An exposed β-strand lying beside a helix poses two chemical problems at once. The strand offers backbone groups that need hydrogen-bond partners in the proper geometry, while the surrounding side chains form an uneven surface, partly polar and partly nonpolar, that a binder must complement. The site considered here was of this kind, on a class II aldolase/adducin N-terminal domain-containing protein from Lachnospiraceae.

Target sequence: MHIRVFQERPDVNAVVHAHPMYATSFAIAGMGLTAKIMPEAVISLGEVPLTPYGTPSTMEIPDAISPYLQDYDSVLLANHGALSYAGTLLDAYHKMESVEFYARLLYQARMLGGAKEFSDEQVERLYEIRRQFGLPGKHPANKK

Starting minibinder, 64 residues: PDLGNWSDEVAVAARLDDLRAYLRNSMYPGQDPDAVIARYRRRGDLELVRDEDGNEFAIWTYRR

This is the structural model for those sequences.
Amino acid sequence: MHIRVFQERPDVNAVVHAHPMYATSFAIAGMGLTAKIMPEAVISLGEVPLTPYGTPSTMEIPDAISPYLQDYDSVLLANHGALSYAGTLLDAYHKMESVEFYARLLYQARMLGGAKEFSDEQVERLYEIRRQFGLPGKHPANKK
Amino acid sequence: PDLGNWSDEVAVAARLDDLRAYLRNSMYPGQDPDAVIARYRRRGDLELVRDEDGNEFAIWTYRR
């Protein structure tokens, strides 16, 4: 899977895969990180989609992530874990930490009775902020 | 990178030139990055791989 990212994303120079407890729990539950609940996660990640399950050590995993590579810089891997990638190793690592932090907060908010999501207008304003900062990589704010 | 206790395994792949830059500038400033890479390869902690197009990558797995 790491090599597939490099092949399809020439701007990516590092790929991190891990099994973070909260993010992996969402992946096992069949859930992406798509609820827009905090400004930092919306601006830095946008969202973290769930990619289909692939049998480990097979081409099923690279094939499952390929459709997401042009739109996202991090994904959850169904029943497996998470993948992040960036133009530097430090940024790829920080992105994985952000994915786990987002997953943990979303889980905890749902345990308190549910997460209060941003409106579409609030999300669009956060996307405008991201565009103004000129942050690199793929993000919903930069989809055409 | 310190992932603490929140993951049982971290698998990292980087283009070789970017790993050298990371080692030189961030993790082991003042050391030869190729010497660091050679040390990790001798320990079995890092592999160098080449894709079909000749691009060279380092794969680094970190386990608890």

All structures were predicted, and every effect on binding came from a computed interface score rather than an experiment.

In the starting model, the binder's first strand paired with the target strand running from Asn13 to Ala18. The binder's N-terminal loop lay against the target helix bearing Tyr93, Met96 and Glu97, and its first helix reached target Leu89. Each variant was made from the running best and compared with it.

The substitution P1V replaced the binder's N-terminal proline, which rested against target Tyr93. The variant was about level with the starting design by the score and was not kept. Valine touched the same tyrosine, suggesting that either small nonpolar side chain could supply this contact.

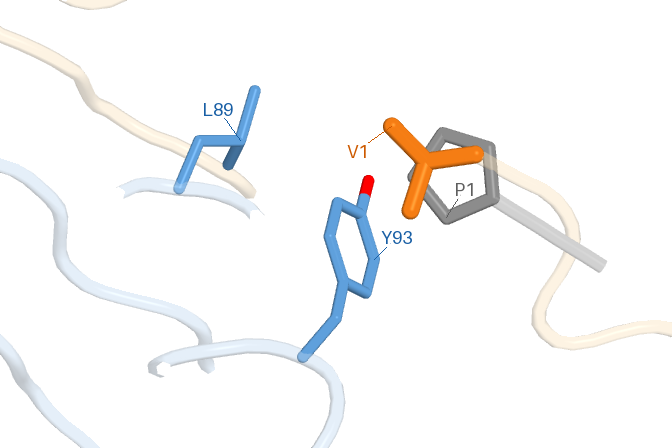
P1V is shown near target Leu89 and Tyr93, with the old side chain in gray, the new one in orange and target residues in blue. In every panel, a dashed line is a polar contact in that particular model; the text goes by what most predictions agree on, which may be fewer bonds.

In A14L+L19P, the binder's Ala14, in the first strand, had faced target Ala14, while its Leu19, in the first helix, had only grazed target Leu89. The pair underperformed in silico. No reliable binding pose was obtained, so new contacts could not be assigned. Proline lacks the amide hydrogen that a helix needs, and leucine may have crowded the paired strands, but the two effects were not separated.

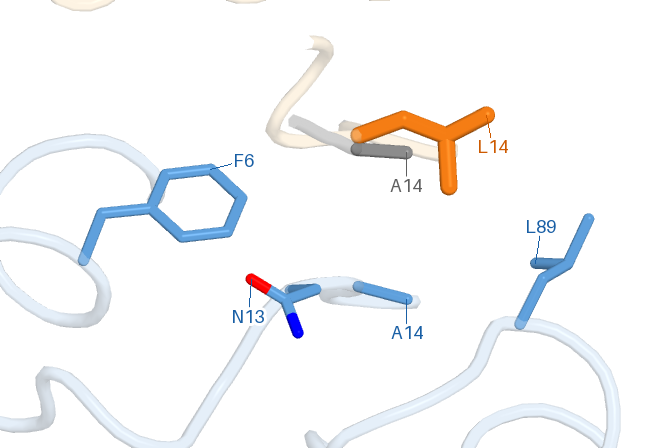
A14L is shown with target Phe6, Asn13, Ala14 and Leu89.

Y22A removed a ring from the binder's first helix that had leaned on target Leu89. The score was essentially unchanged, and tyrosine stayed. Alanine still reached Leu89, with minor contacts shifting elsewhere, so the phenol ring apparently offered little net benefit in this setting.

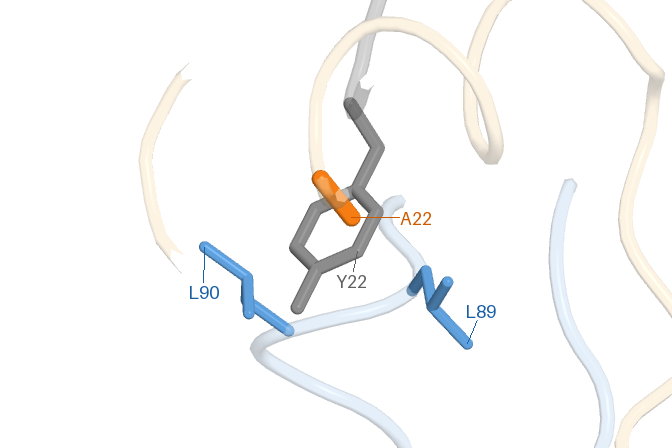
Y22A is shown beside target Leu89 and Leu90.

S7Q+E9H altered the binder's Ser7, a loop residue hydrogen-bonded to the backbone of target His19, and its Glu9, a strand residue at the fringe of target His17, Ala18 and His19. This variant was inferior by the score. It could not be placed on the target with confidence. The longer glutamine may have been unable to reproduce serine's short-range bond, although the histidine could also have been responsible.

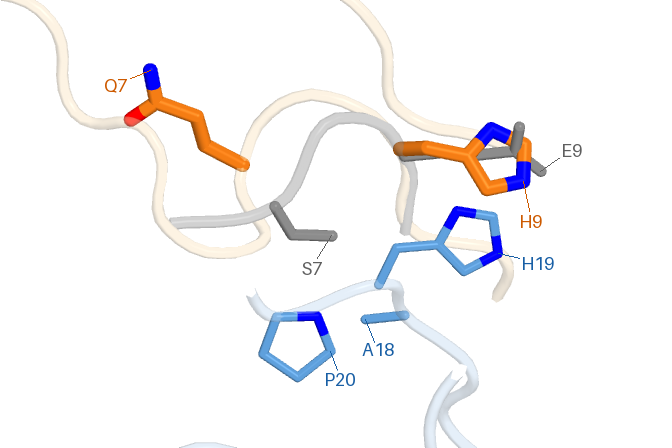
S7Q+E9H is shown with target Ala18, His19 and Pro20.

F57Y added a hydroxyl to a ring in the binder's third strand that lay against target Ile3 and Phe6. It made no appreciable difference in silico, leaving the starting design as the running best. Tyrosine kept both contacts, and its hydroxyl found no evident partner on the target.

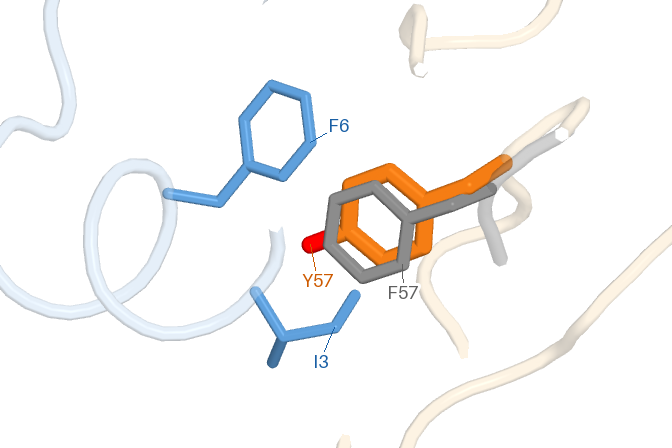
F57Y is shown against target Ile3 and Phe6.

A13E changed a residue of the binder's first strand that touched target His2 and Phe6 and shared a backbone hydrogen bond with target Val15. The variant outperformed the starting design by a wide margin in silico and became the running best. Glutamate preserved those interactions and added a hydrogen bond to His2. A carboxylate is a good partner for an imidazole NH, and this bond, beyond the means of alanine's methyl group, probably explained much of the gain. Neighboring contacts also adjusted: binder Val12 moved from target Val16 to Leu89, and binder Asp18 reached target Thr88.

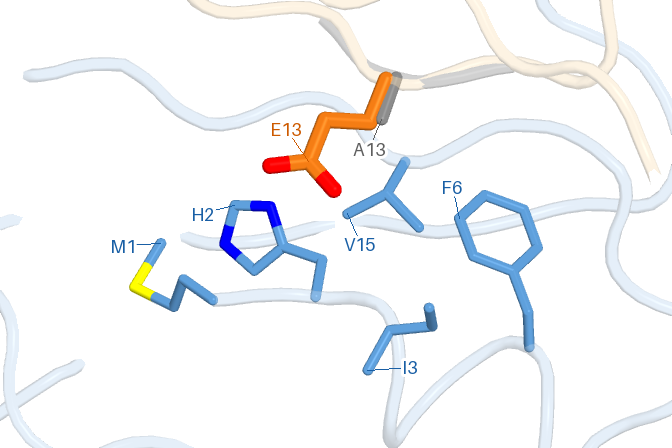
A13E is shown among target Met1, His2, Ile3, Phe6 and Val15.

With Glu13 in place, S26E lengthened a side chain in the binder's first helix that had scarcely reached target Leu90. The result was inferior by the score. Glutamate made fuller contact with the leucine, but a charge next to a nonpolar side chain can lose hydration without compensation. That cost may have outweighed the added contact.

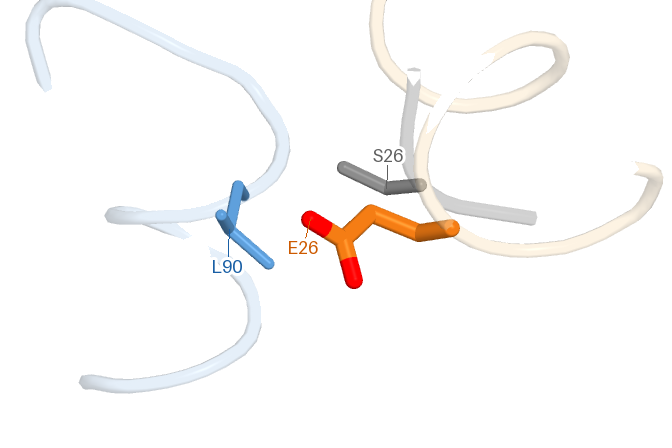
S26E is shown next to target Leu90.

A11L+Y22F combined changes in the binder's first strand and first helix. Ala11 had lain against target His17 and paired with its backbone, while Tyr22 by now touched target Leu89 and Leu90. The variant was superior by the score, and both substitutions were carried forward. The new residues kept the same partners, and binder Ser7 additionally settled against target His19. Leucine may have covered His17 more fully, and phenylalanine may have suited the two target leucines by lacking a hydroxyl. This comparison alone could not divide the credit.

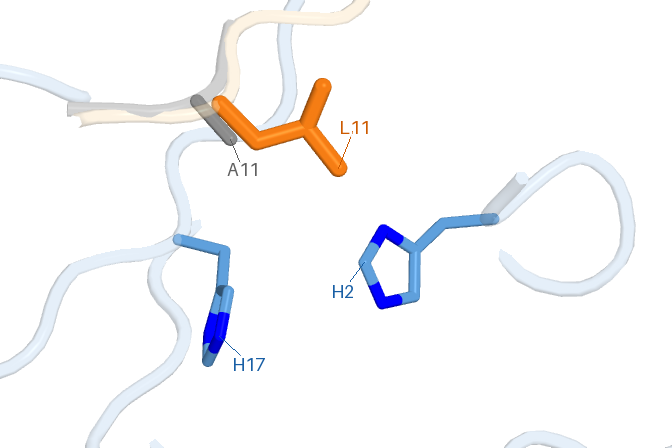
A11L is shown with target His2 and His17.

L3F+W6L redistributed bulk within the binder's N-terminal loop. Leu3 had touched target Tyr93, whereas Trp6 had spread across target Ala18, Pro20, Tyr93, Met96, Glu97 and Glu100. In silico, the pair greatly outperformed the running best and replaced it. Phe3 spanned target Leu89 and Tyr93, Leu6 retained Tyr93, Met96 and Glu97, and binder Pro1 gained target Leu90. The loop plausibly fitted the helix better with its ring at position 3, though neither substitution was tested alone. Tryptophan's wider reach had evidently been no guarantee of a better design.

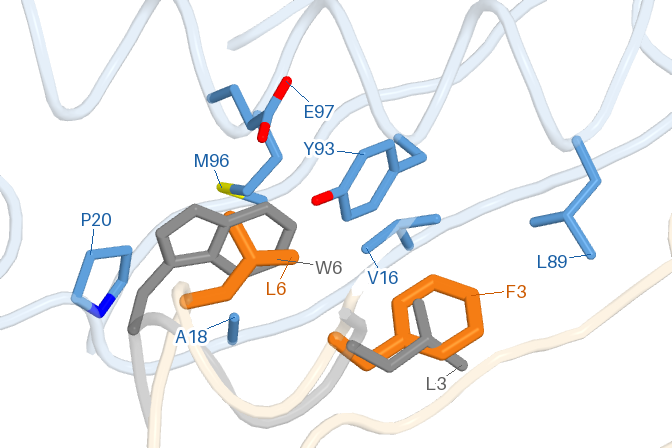
L3F+W6L is shown with target residues including Ala18, Pro20, Leu89, Tyr93, Met96 and Glu97.

A14R+F22D introduced charges at the binder's Ala14, opposite target Ala14, and at its Phe22, which covered target Leu89 and Leu90. This variant was far inferior by the score. Arginine reached target Ala14 and Leu89, but aspartate lost Leu90 and only brushed Leu89. Binder Asp18 also lost its contact with target Thr88 and its hydrogen bond to the Leu89 backbone. A likely cause was the exchange of a nonpolar ring for a carboxylate beside the leucines, possibly compounded by arginine's bulk.

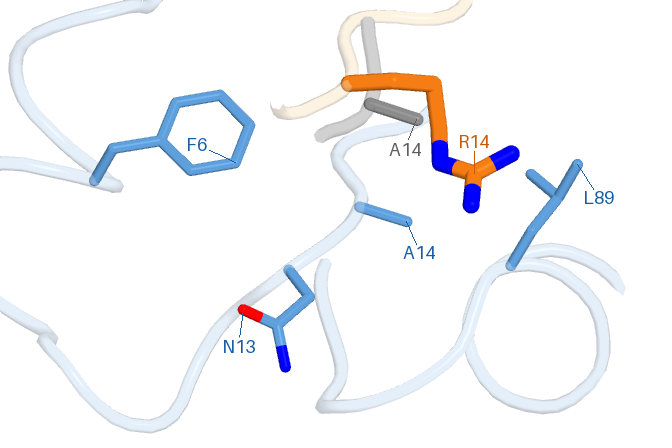
A14R is shown with target Phe6, Asn13, Ala14 and Leu89.

P1F+D18Q replaced the binder's Pro1, then touching target Leu90 and Tyr93, and its helical Asp18, which met target Asn13 and Thr88 and hydrogen-bonded to the backbone of Leu89. The combination underperformed in silico. Both new residues kept those interactions, so their direct contacts did not explain the result. Binder Asp2 did lose a backbone hydrogen bond to target Tyr93, perhaps reflecting a displaced N-terminus.

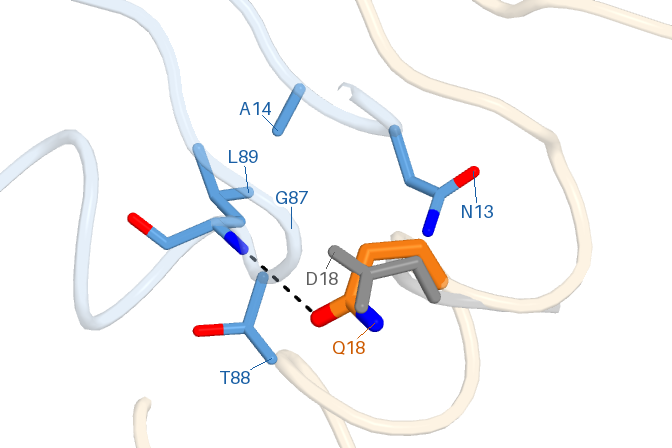
D18Q is shown near target Asn13, Ala14, Gly87, Thr88 and Leu89.

L6F returned an aromatic ring to the binder loop, where leucine contacted target Tyr93, Met96 and Glu97. The score barely distinguished it from the running best, and leucine was retained. Phenylalanine kept these partners and added target Ala18, while binder Pro1 lost target Leu90. The position seemed to accept either hydrophobic side chain, with gains and losses roughly balanced.

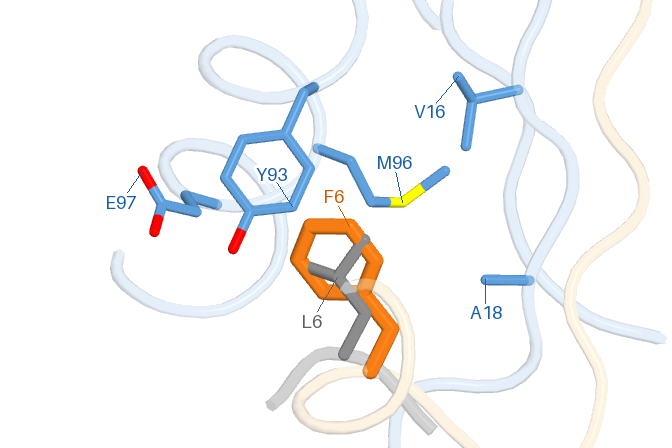
L6F is shown with target Val16, Ala18, Tyr93, Met96 and Glu97.

L6A+L11I shortened that same leucine on the target helix and placed a β-branched isomer at binder position 11, which paired with target His17. The variant underperformed severely in silico. Ile11 preserved the interactions with His17, but Ala6 left the helix and touched only target Met21. Binder Phe3 lost target Leu89, and binder Ser7 lost its hydrogen bond to target His19. The pattern suggested that the loop needed a substantial side chain at position 6 to stay seated, although a contribution from isoleucine could not be excluded.

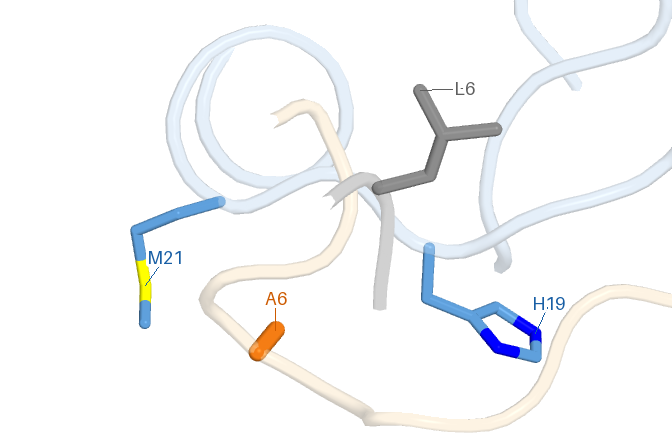
L6A is shown near target His19 and Met21, with the old binder laid onto the new pose.

F22Y restored the hydroxyl to the binder ring lying over target Leu89 and Leu90. By the score, tyrosine was inferior. It contacted both leucines, and binder Asn5 even gained a hydrogen bond to target Tyr93. The penalty may have come from placing a polar group against a nonpolar patch. This single reversal also suggested that Y22F had contributed to the earlier gain from A11L+Y22F.

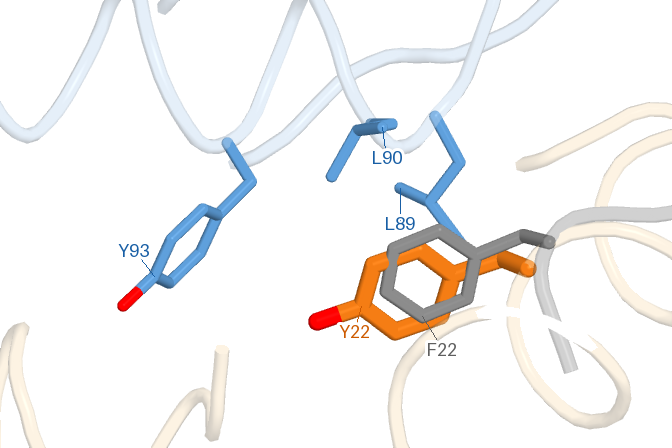
F22Y is shown beside target Leu89, Leu90 and Tyr93.

F22W set a larger ring in the place of that phenylalanine, over the same target leucines. It too underperformed the running best in silico. Tryptophan kept both leucines and extended to target Tyr93, but binder Pro1 lost target Leu90, and binder Asp18 drew away from target Asn13 and Thr88. The indole appeared to win its extra contact at its neighbors' expense.

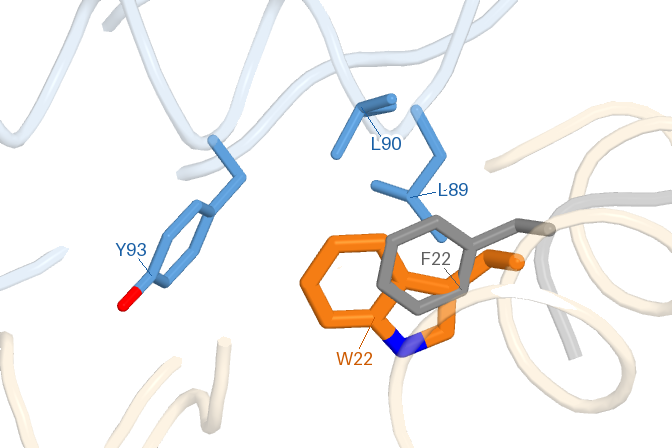
F22W is shown with target Leu89, Leu90 and Tyr93.

D2W changed a binder loop residue that hydrogen-bonded to target Tyr93 through its backbone. The variant was comparable to the running best by the score and was not adopted. Tryptophan kept the bond and lay against target Leu90 and Tyr93, while binder Pro1 lost exactly those contacts. One residue had apparently just taken over the other's surface.

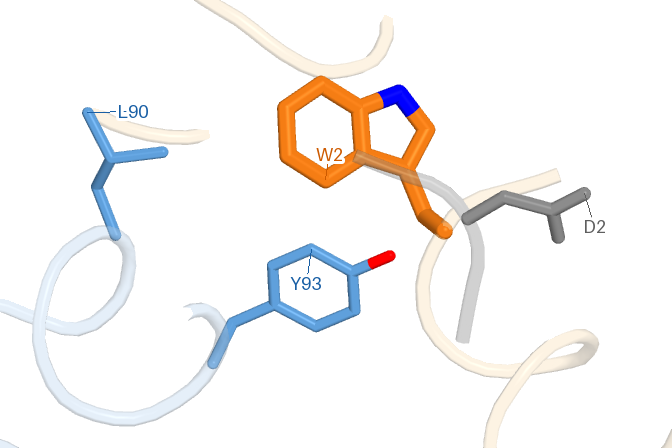
D2W is shown against target Leu90 and Tyr93.

P1V was made again, now in a binder whose Pro1 touched target Leu90 as well as Tyr93. Here it underperformed in silico. Valine reached only Tyr93, and binder Phe3 lost target Leu89. Proline's rigid ring probably helped position the remodeled loop, which would explain why a substitution that had been neutral in the starting design now carried a cost.

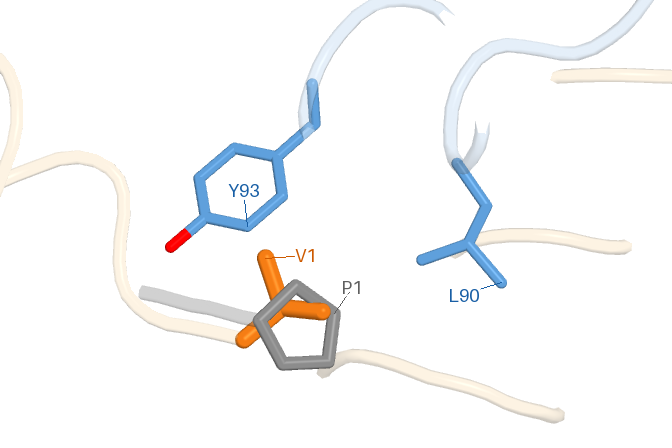
P1V is shown with target Leu90 and Tyr93.

The best design overall was therefore L3F+W6L+A11L+A13E+Y22F. It was far superior to the starting design by the score, and its interface was predicted with confidence.

Final sequence: PDFGNLSDEVLVEARLDDLRAFLRNSMYPGQDPDAVIARYRRRGDLELVRDEDGNEFAIWTYRR

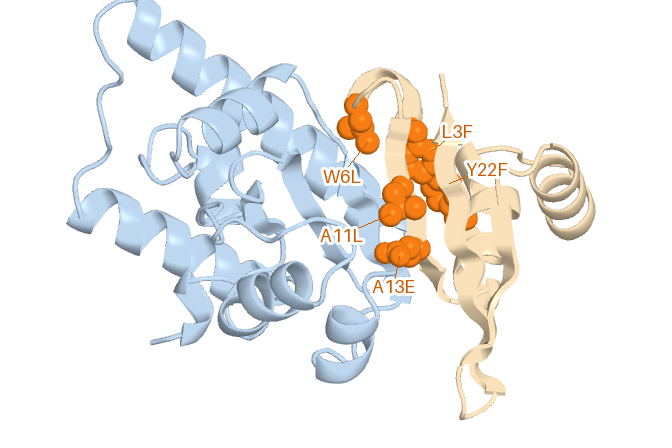
The whole final complex is shown with the target in pale blue, the binder in pale orange and the side chains that differ from the start as orange spheres.

Taken together, the predictions favored a binder whose strand residues 11, 13 and 15 paired with the backbone of target His17, Val15 and Asn13. Along that strand, the clearest side-chain preference was for glutamate at position 13, within hydrogen-bonding reach of target His2. The best design also had leucine at binder position 11 and alanine at 14, with Ser7 and Asp18 bonding to the target backbone on either side, although these positions were varied only in pairs.

Against the target helix, the predictions favored nonpolar binder side chains of fitting size: proline at position 1 alongside phenylalanine at 3, leucine or phenylalanine at 6, and phenylalanine at 22 over target Leu89 and Leu90. They disfavored a carboxylate near those leucines and a hydroxyl or larger ring at position 22. Paired substitutions further cautioned against a very small residue at binder position 6, a bulky one at 14 and proline within the first helix. Larger side chains brought no predicted gain in binding when their new contacts displaced those of their neighbors.